Researcher: The surface this antibody Fv covers is a mostly helical patch on a bacterial DNA-binding protein.

The target sequence is: MSKRSAALDTMPPSVLANLRALGEDLAIARKRRREPLRSWAQRIGVSEPTLIRMEKGDPSVSMGVYATALWMMGRAQVLAEIAAPEHDRGALEDAIRAAKSRSVRKRPPLYQLPSPTNGTSDVDT

The starting Fv is: VH: QVQLVQSGAEVKKPGASVKVSCKASGYTFTDYLMHWVRQAPGQGLEWMGYIYPDEGVTKYNEKFRGKATMTSDTSASTAYMELSSLRSDDTAVYYCARDDLHDDYLAYWGQGTTVTVSS VL: DIVMTQSPSTLSASVGDRVTITCKASQDITNQLAWYQQKPGKAPKLLISDASKLQSGVPSRFSGSGSGTEFTLTISSLQPDDFATYFCQQYLIPPSTFGQGTKLEIK

In silico complex, binder last:
């Protein structure tokens, strides 16, 4: 049995809240795909107990596990953008804001020519 | 062996507040969410929200945001829900309930606390 | 919010009858549905989770079925202890929501 790190013991409440929200949304994504815990955990490479902890937003679950779960739902590319240099001074606040604010549309795949469309609002918030 | 024991019935006047307690035993209090559910007379069940007891992080049904405040005391294994600015339509039975570890169905329920708001 | 609609609102039946209670969700909730039994003055009691998973200690005459938007609770042979109000609950997407209830009365 290992102790939590000092960072976990002093984590700001807003960071914990954002992790809980992320975990819950990852659980919804799995359930909508009708995936049982066992098969999903196998594909991510973790135990069922670890998957359950991640789906509750446990901060002690490695970021690699969260990243792989995001990859499972086609969202891993967001990780490369969160701390981009153009967001430097607001990196933490932007991550909190993005978790709480309006829907953010994913950028189109790099290999797809964009259609000129005006019908869908692609709001980045 | 899991038990949720709630505080006793309350009669309040409009404009007052009330704080309902829910003492948990038979499990590790901080490992599970504690939910609150309302049942008004002649109405069905309404989910009010939950609290993560360890960190105090809450999620509210928007209908009850600003009306209900959920807290916990981990040293006493007790969850609390406070209702503010009571109105007569806040008259209801209020339940605490513990979920299953990874799903939000409510496996264990407190006995309920009747809150009556009357002039 | 996902609306859960139960039918019927009241059901009269006799001991030994087979009864079925239906719950409809306004959106696909996969199998994330629970059934509860509530007797007057008592807290609800969980009967079934995951649409069809019978909880420990619940008599086998209770069964649940369905997926997506339509679900049923069936009691194969009513016993005197079964006269109560029954609620369904979706727990896929917050806020969690309950059906309005079905009161099962003795005929």
């Amino acid at each position: 049995m290992s102790k939590r790190s000092a960072a976990l013991d002093t984590m700001p409440p807003s960071v914990l809240a954002n992790l809980r929200a992320l975990g819950e949304d990852l659980a919804i994504a799995r359930k909508r795909r009708r995936e049982p815990l066992r098969s999903w955990a196998q594909r991510i490479g973790v135990s069922e107990p670890t998957l359950i902890r991640m789906e509750k937003g446990d901060p002690s679950v490695s970021m690699g596990v969260y990243a792989t779960a995001l990859w499972m739902m086609g969202r891993a590319q967001v990780l490369a953008e969160i701390a981009a240099p153009e967001h430097d001074r607001g990196a933490l606040e932007d991550a909190i804001r993005a978790a709480k604010s309006r829907s953010v549309r994913k950028r189109p795949p790099l290999y797809q020519l964009p259609s000129p469309t005006n019908g869908t609002s692609d709001v980045d918030t | 062996q899991v038990q949720l024991v709630q505080s006793g019935a309350e009669v309040k006047k409009p404009g007052a507040s009330v704080k309902v307690s829910c003492k948990a035993s038979g499990y590790t209090f901080t490992d599970y969410l504690m939910h609150w559910v309302r049942q008004a007379p002649g109405q069905g069940l309404e989910w009010m929200g939950y609290i993560y007891p360890d960190e105090g992080v809450t999620k509210y049904n928007e209908k009850f945001r600003g009306k209900a405040t959920m807290t916990s005391d981990t040293s006493a294994s007790t969850a609390y829900m406070e209702l503010s600015s009571l109105r007569s339509d806040d008259t209801a039975v209020y339940y605490c309930a513990r979920d299953d570890l990874h799903d939000d169905y409510l496996a264990y329920w407190g006995q309920g606390t009747t809150v009556t708001v009357s002039s | 919010d996902i609306v859960m609609t139960q039918s019927p609102s009241t059901l009269s039946a006799s001991v030994g009858d087979r009864v079925t209670i239906t719950c409809k969700a306004s959106q696909d909730i996969t199998n994330q549905l629970a059934w509860y039994q509530q007797k007057p003055g008592k807290a609800p009691k969980l009967l079934i989770s995951d649409a069809s998973k019978l909880q420990s200690g619940v008599p086998s005459r209770f069964s649940g079925s369905g997926s997506g938007t339509e679900f049923t609770l069936t009691i194969s042979s009513l016993q005197p202890d079964d006269f109560a109000t029954y609620f369904c609950q979706q727990y896929l997407i917050p806020p969690s929501t309950f059906g309005q209830g079905t009161k099962l009365e003795i005929k």

Modeller: Structures and binding effects alike are computed, so however plausible, they remain unmeasured predictions. HC and LC mark the binder's heavy and light chains, each numbered sequentially.

Researcher: LC Gln32, in CDR-L1, hydrogen-bonds to target Lys31 and rests against it. I need a binder at least as good as the start. Does LC p.Gln32Tyr clear that bar?

Modeller: No, it is predicted to fall far short. No reliable bound arrangement emerges, so I can only suggest that the ring is too bulky beside target Lys31.

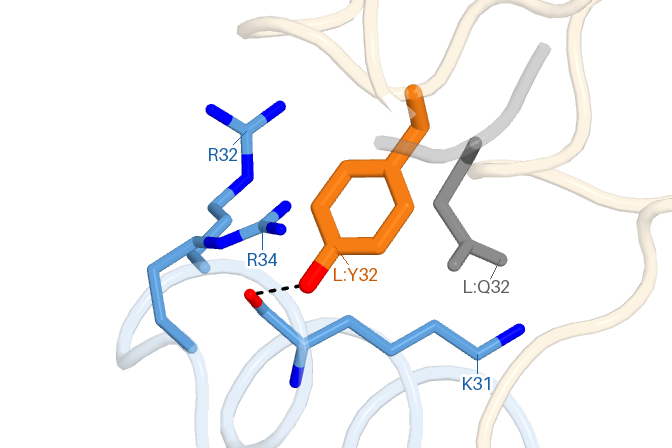
LC p.Gln32Tyr, with the old side chain gray, the new one orange, and target Lys31, Arg32 and Arg34 blue. Throughout, dashed lines are the polar contacts of just the one model drawn; some don't hold up in repeat predictions, and the text doesn't count them.

Researcher: HC Val57, in CDR-H2, touches target Leu16, Ala17 and Arg20, while HC Asp103, in CDR-H3, forms a salt bridge with target Lys31. Does HC p.Val57Ile/p.Asp103Tyr make the association less stable?

Modeller: Yes, the modelled association is much less stable, and its geometry is uncertain. Removing the negative charge or crowding the valine's site could be responsible, but this mutant cannot separate them.

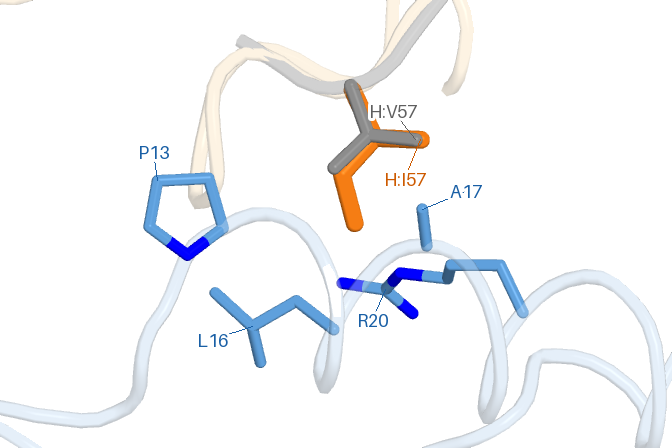
HC p.Val57Ile, overlaid on the earlier design's pose, with target Pro13, Leu16, Ala17 and Arg20.

Researcher: LC Leu92, in CDR-L3, lies against target Lys31. Describe the change in predicted affinity from LC p.Leu92Ile.

Modeller: Predicted affinity falls sharply, with no trustworthy contacts to explain why. Perhaps branching nearer the backbone fits poorly here.

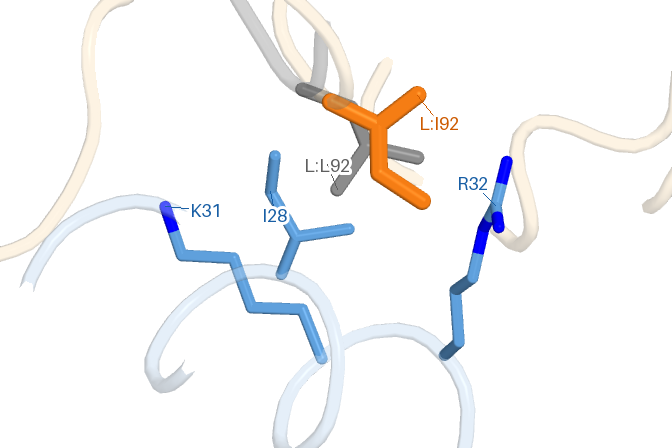
LC p.Leu92Ile with target Ile28, Lys31 and Arg32.

Researcher: HC Leu33, in CDR-H1, only grazes target Lys56. Is HC p.Leu33Asp at least as good as the start?

Modeller: Yes, it is predicted to surpass it, and becomes the current lead. The aspartate forms salt bridges with target Arg20 and Lys56, so a carboxylate probably suits this positive spot better than a hydrocarbon. Target Arg20 also gains a hydrogen bond and packing with HC Tyr50, while losing its contact with HC Tyr52 and its salt bridge with HC Glu55.

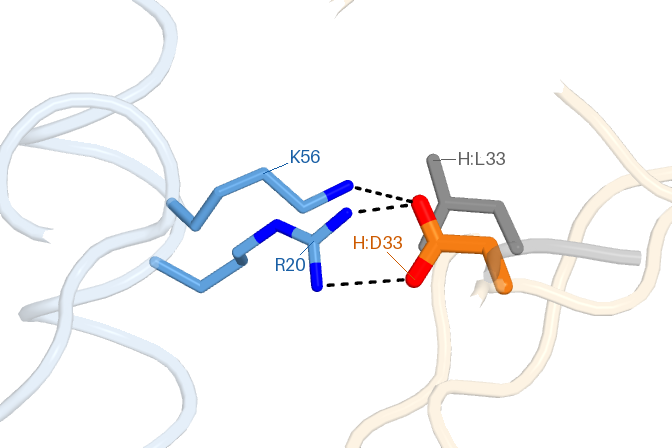
HC p.Leu33Asp with target Arg20 and Lys56.

Researcher: HC Tyr50, in CDR-H2, now packs and hydrogen-bonds with target Arg20 and Glu24. LC Asp28, in CDR-L1, pairs with target Arg34. Does HC p.Tyr50Trp/LC p.Asp28Tyr destabilize the association?

Modeller: Yes, predicted stability drops greatly, and the binder cannot be placed with confidence. Tryptophan is larger and lacks tyrosine's hydroxyl, while the LC mutation removes a charge. Either or both may matter.

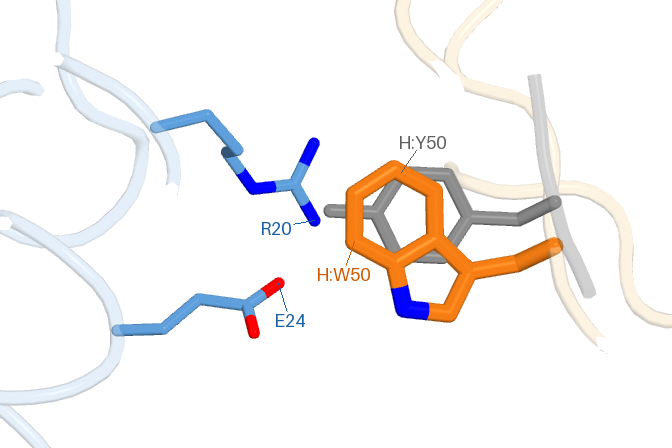
HC p.Tyr50Trp with target Arg20 and Glu24.

Researcher: In CDR-L1, LC Thr30 sits against target Arg32 and Arg34, and LC Gln32 still hydrogen-bonds to target Lys31. How does predicted affinity change with LC p.Thr30Phe/p.Gln32Asn?

Modeller: Predicted affinity falls steeply, leaving no dependable picture of the complex. An added ring beside a shortened amide may spoil the loop's fit, though neither can be blamed alone.

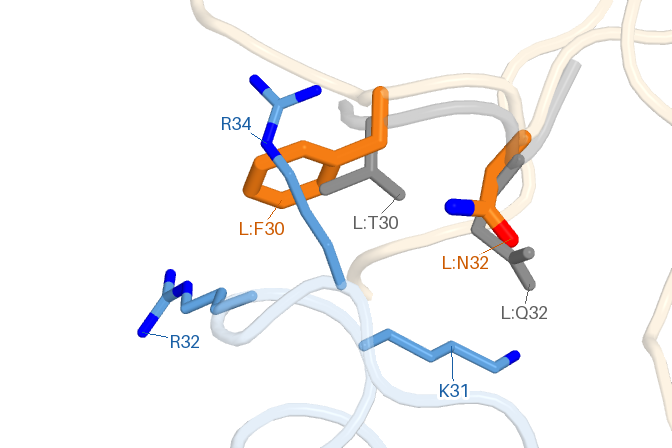
LC p.Thr30Phe/p.Gln32Asn with target Lys31, Arg32 and Arg34.

Researcher: HC p.Tyr50Arg replaces the tyrosine that engages target Arg20 and Glu24. Does this mutant at least match the current lead?

Modeller: No, it is predicted to fall short. The arginine pairs with target Glu24 but brings positive charge close to target Arg20, and HC Lys59 loses its own salt bridge to that glutamate. A neutral tyrosine seems better suited to serving two oppositely charged neighbours.

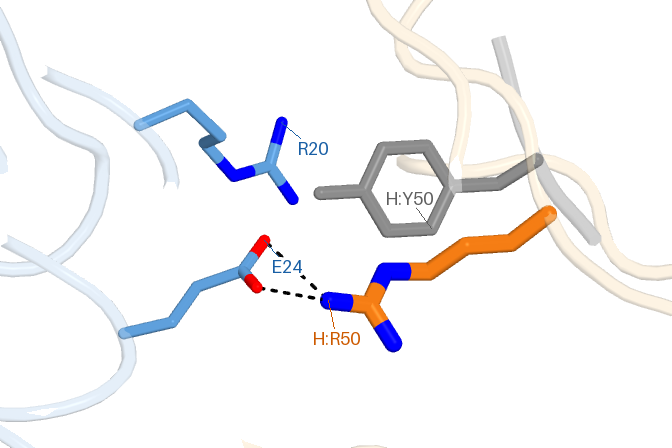
HC p.Tyr50Arg with target Arg20 and Glu24.

Researcher: HC Glu55, in CDR-H2, touches target Leu16, and HC His102, in CDR-H3, touches target Leu37 and Ile52. Does HC p.Glu55Tyr/p.His102Val make the association less stable?

Modeller: No, the computed association becomes more stable, and both mutations join the current lead. The tyrosine lies against target Leu16 and Pro59, and the valine keeps both of the histidine's partners. HC Tyr52 regains target Arg20, while LC Gln32 loses contact with target Lys31. Less polar side chains plausibly suit these hydrophobic spots, but the gain belongs to the pair.

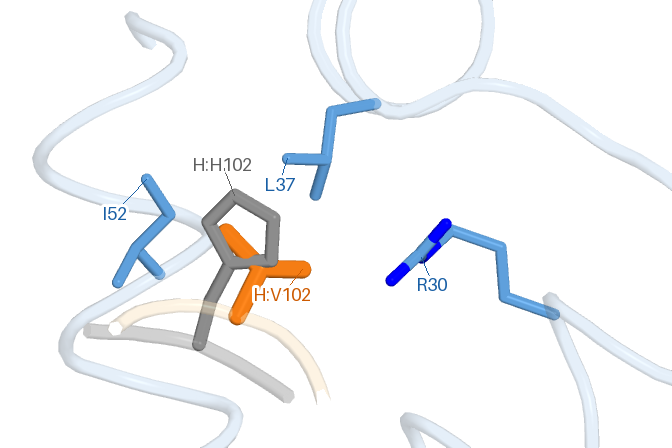
HC p.His102Val with target Arg30, Leu37 and Ile52.

Researcher: HC Asp54, in CDR-H2, forms a salt bridge with target Arg4. Describe what HC p.Asp54Lys does to predicted affinity.

Modeller: Predicted affinity rises, and the mutation is carried forward. Reversing the charge switches the partner to target Asp58. That loop residue adjoins target Pro59, which the binder already touches, so the new bridge may reinforce an existing patch.

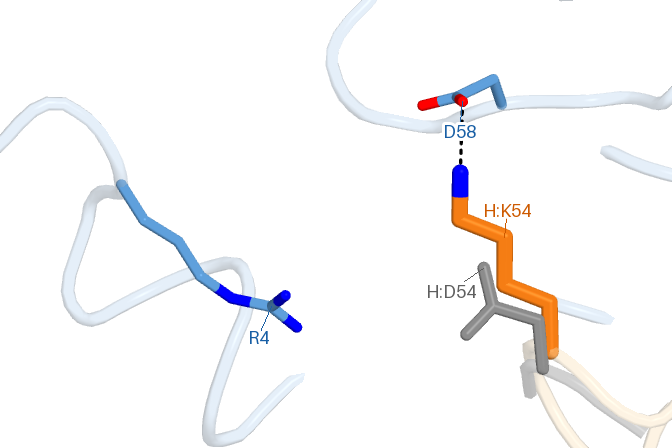
HC p.Asp54Lys with target Arg4 and Asp58.

Researcher: HC Asp33 bridges target Arg20 and Lys56, and LC Thr30 contacts target Arg32 and Arg34. With the current lead as the bar, does HC p.Asp33Glu/LC p.Thr30Phe clear it?

Modeller: No, its predicted binding is weaker. The glutamate keeps both bridges and leans on target Arg20, but comes close to negatively charged target Glu24. The phenylalanine touches only target Arg34. Hydrogen bonds appear from HC Leu101's backbone to target Lys56 and from LC Gln32 to target Lys31, while one from HC Val102's backbone to target Lys31 disappears. Repulsion, reduced LC packing or both may explain the decline.

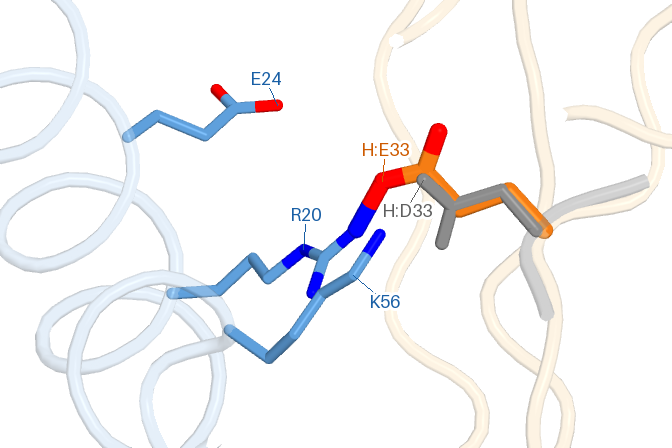
HC p.Asp33Glu with target Arg20, Glu24 and Lys56.

Researcher: HC Tyr52, in CDR-H2, rests on target Arg20 and Lys56. Is the association less stable with HC p.Tyr52Gln?

Modeller: No, predicted stability is about the same, so the tyrosine stays. The glutamine still touches target Arg20 and hydrogen-bonds to the backbone of target Lys56, which also gains a salt bridge with HC Asp99. However, HC Asp104 approaches target Glu24, and HC Val102 loses its backbone hydrogen bond. The gains and losses may cancel.

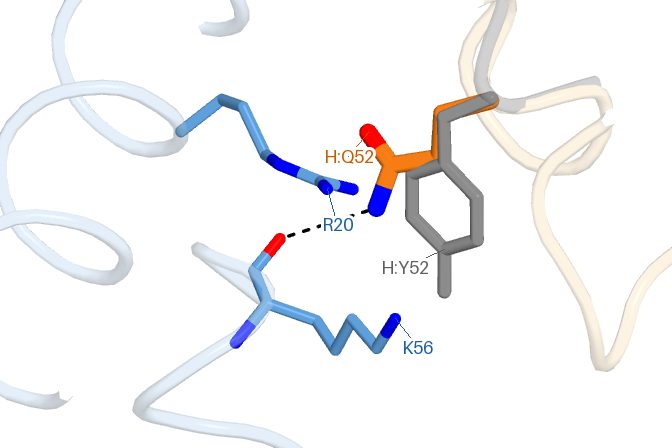
HC p.Tyr52Gln with target Arg20 and Lys56.

Researcher: HC Lys54 pairs with target Asp58. What happens to predicted affinity with HC p.Lys54Arg?

Modeller: Predicted affinity holds steady, and the lysine is kept. The arginine makes no lasting target contact, so the contacts do not explain the tie. The earlier gain may owe more to replacing negative charge with positive than to one particular salt bridge.

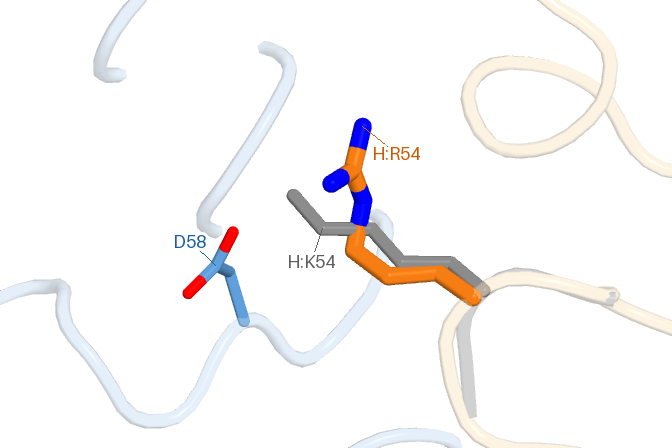
HC p.Lys54Arg with target Asp58.

Researcher: HC Tyr55 now covers target Leu16, Asp58 and Pro59, and hydrogen-bonds to that aspartate. Is HC p.Tyr55Phe at least as good as the current lead?

Modeller: Yes, it is predicted to match it, though it does not replace it. Phenylalanine keeps the packing without the hydrogen bond, suggesting that the ring matters more than the hydroxyl.

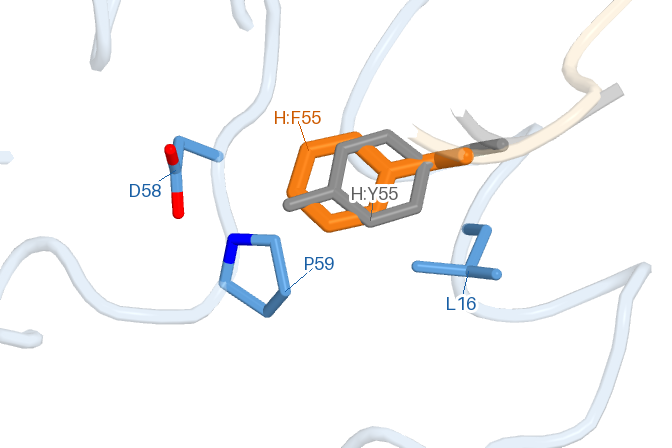
HC p.Tyr55Phe with target Leu16, Asp58 and Pro59.

Researcher: HC Tyr55 retains those contacts, and HC Val57 sits against target Leu16, Ala17 and Arg20. Does HC p.Tyr55Thr/p.Val57Asp make the association less stable?

Modeller: Yes, it is expected to be far less stable. The threonine has no persistent partner, and the aspartate touches only target Ala17. HC Tyr50 stops packing against target Glu24, and HC Lys54 loses its bridge to target Asp58. Uncovering hydrophobic target Leu16 is a likely cost, though each mutation's share is unknown.

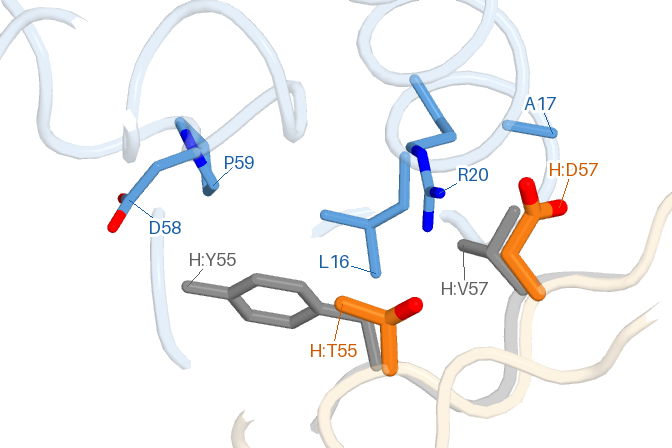
HC p.Tyr55Thr/p.Val57Asp with target Leu16, Ala17, Arg20, Asp58 and Pro59.

Researcher: Which design ranks highest overall?

Modeller: The one carrying HC p.Leu33Asp/p.Asp54Lys/p.Glu55Tyr/p.His102Val, with LC unchanged. Its predicted binding is far better than the start's, and its interface is modelled with confidence.

Its sequence is: VH: QVQLVQSGAEVKKPGASVKVSCKASGYTFTDYDMHWVRQAPGQGLEWMGYIYPKYGVTKYNEKFRGKATMTSDTSASTAYMELSSLRSDDTAVYYCARDDLVDDYLAYWGQGTTVTVSS VL: DIVMTQSPSTLSASVGDRVTITCKASQDITNQLAWYQQKPGKAPKLLISDASKLQSGVPSRFSGSGSGTEFTLTISSLQPDDFATYFCQQYLIPPSTFGQGTKLEIK

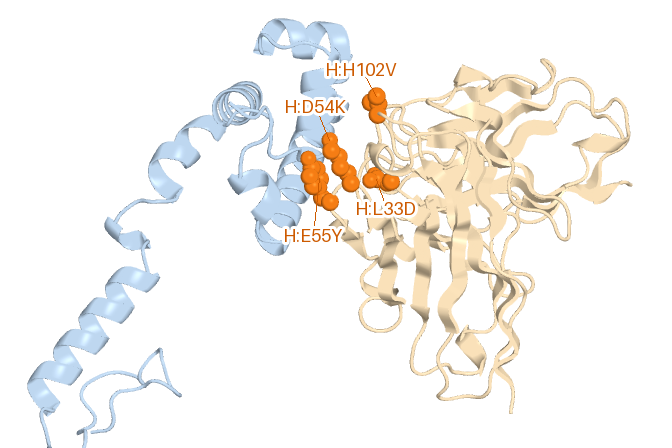
The whole final complex, with the target pale blue, the binder pale orange, and side chains that differ from the start as orange spheres.

Researcher: What does this target want from a binder?

Modeller: The predictions favor matched charges alongside hydrophobic cover. For charge, that means a short acid at HC 33 between target Arg20 and Lys56, and lysine or arginine at HC 54. The best design also keeps HC Lys59, HC Asp103 and LC Asp28, paired respectively with target Glu24, Lys31 and Arg34, although no mutant isolates them.

For packing, they favor tyrosine at HC 50, an aromatic ring at HC 55 with valine at HC 57 over target Leu16, and leucine at LC 92 against target Lys31. Valine at HC 102 fits against target Leu37 and Ile52, though its support comes from a paired mutation. HC 52 accepts tyrosine or glutamine.

They disfavor arginine at HC 50, tyrosine at LC 32 and even the modest switch to isoleucine at LC 92. Less directly, the double mutants caution against lengthening the acid at HC 33, adding a ring at LC 30, or putting small polar residues over target Leu16.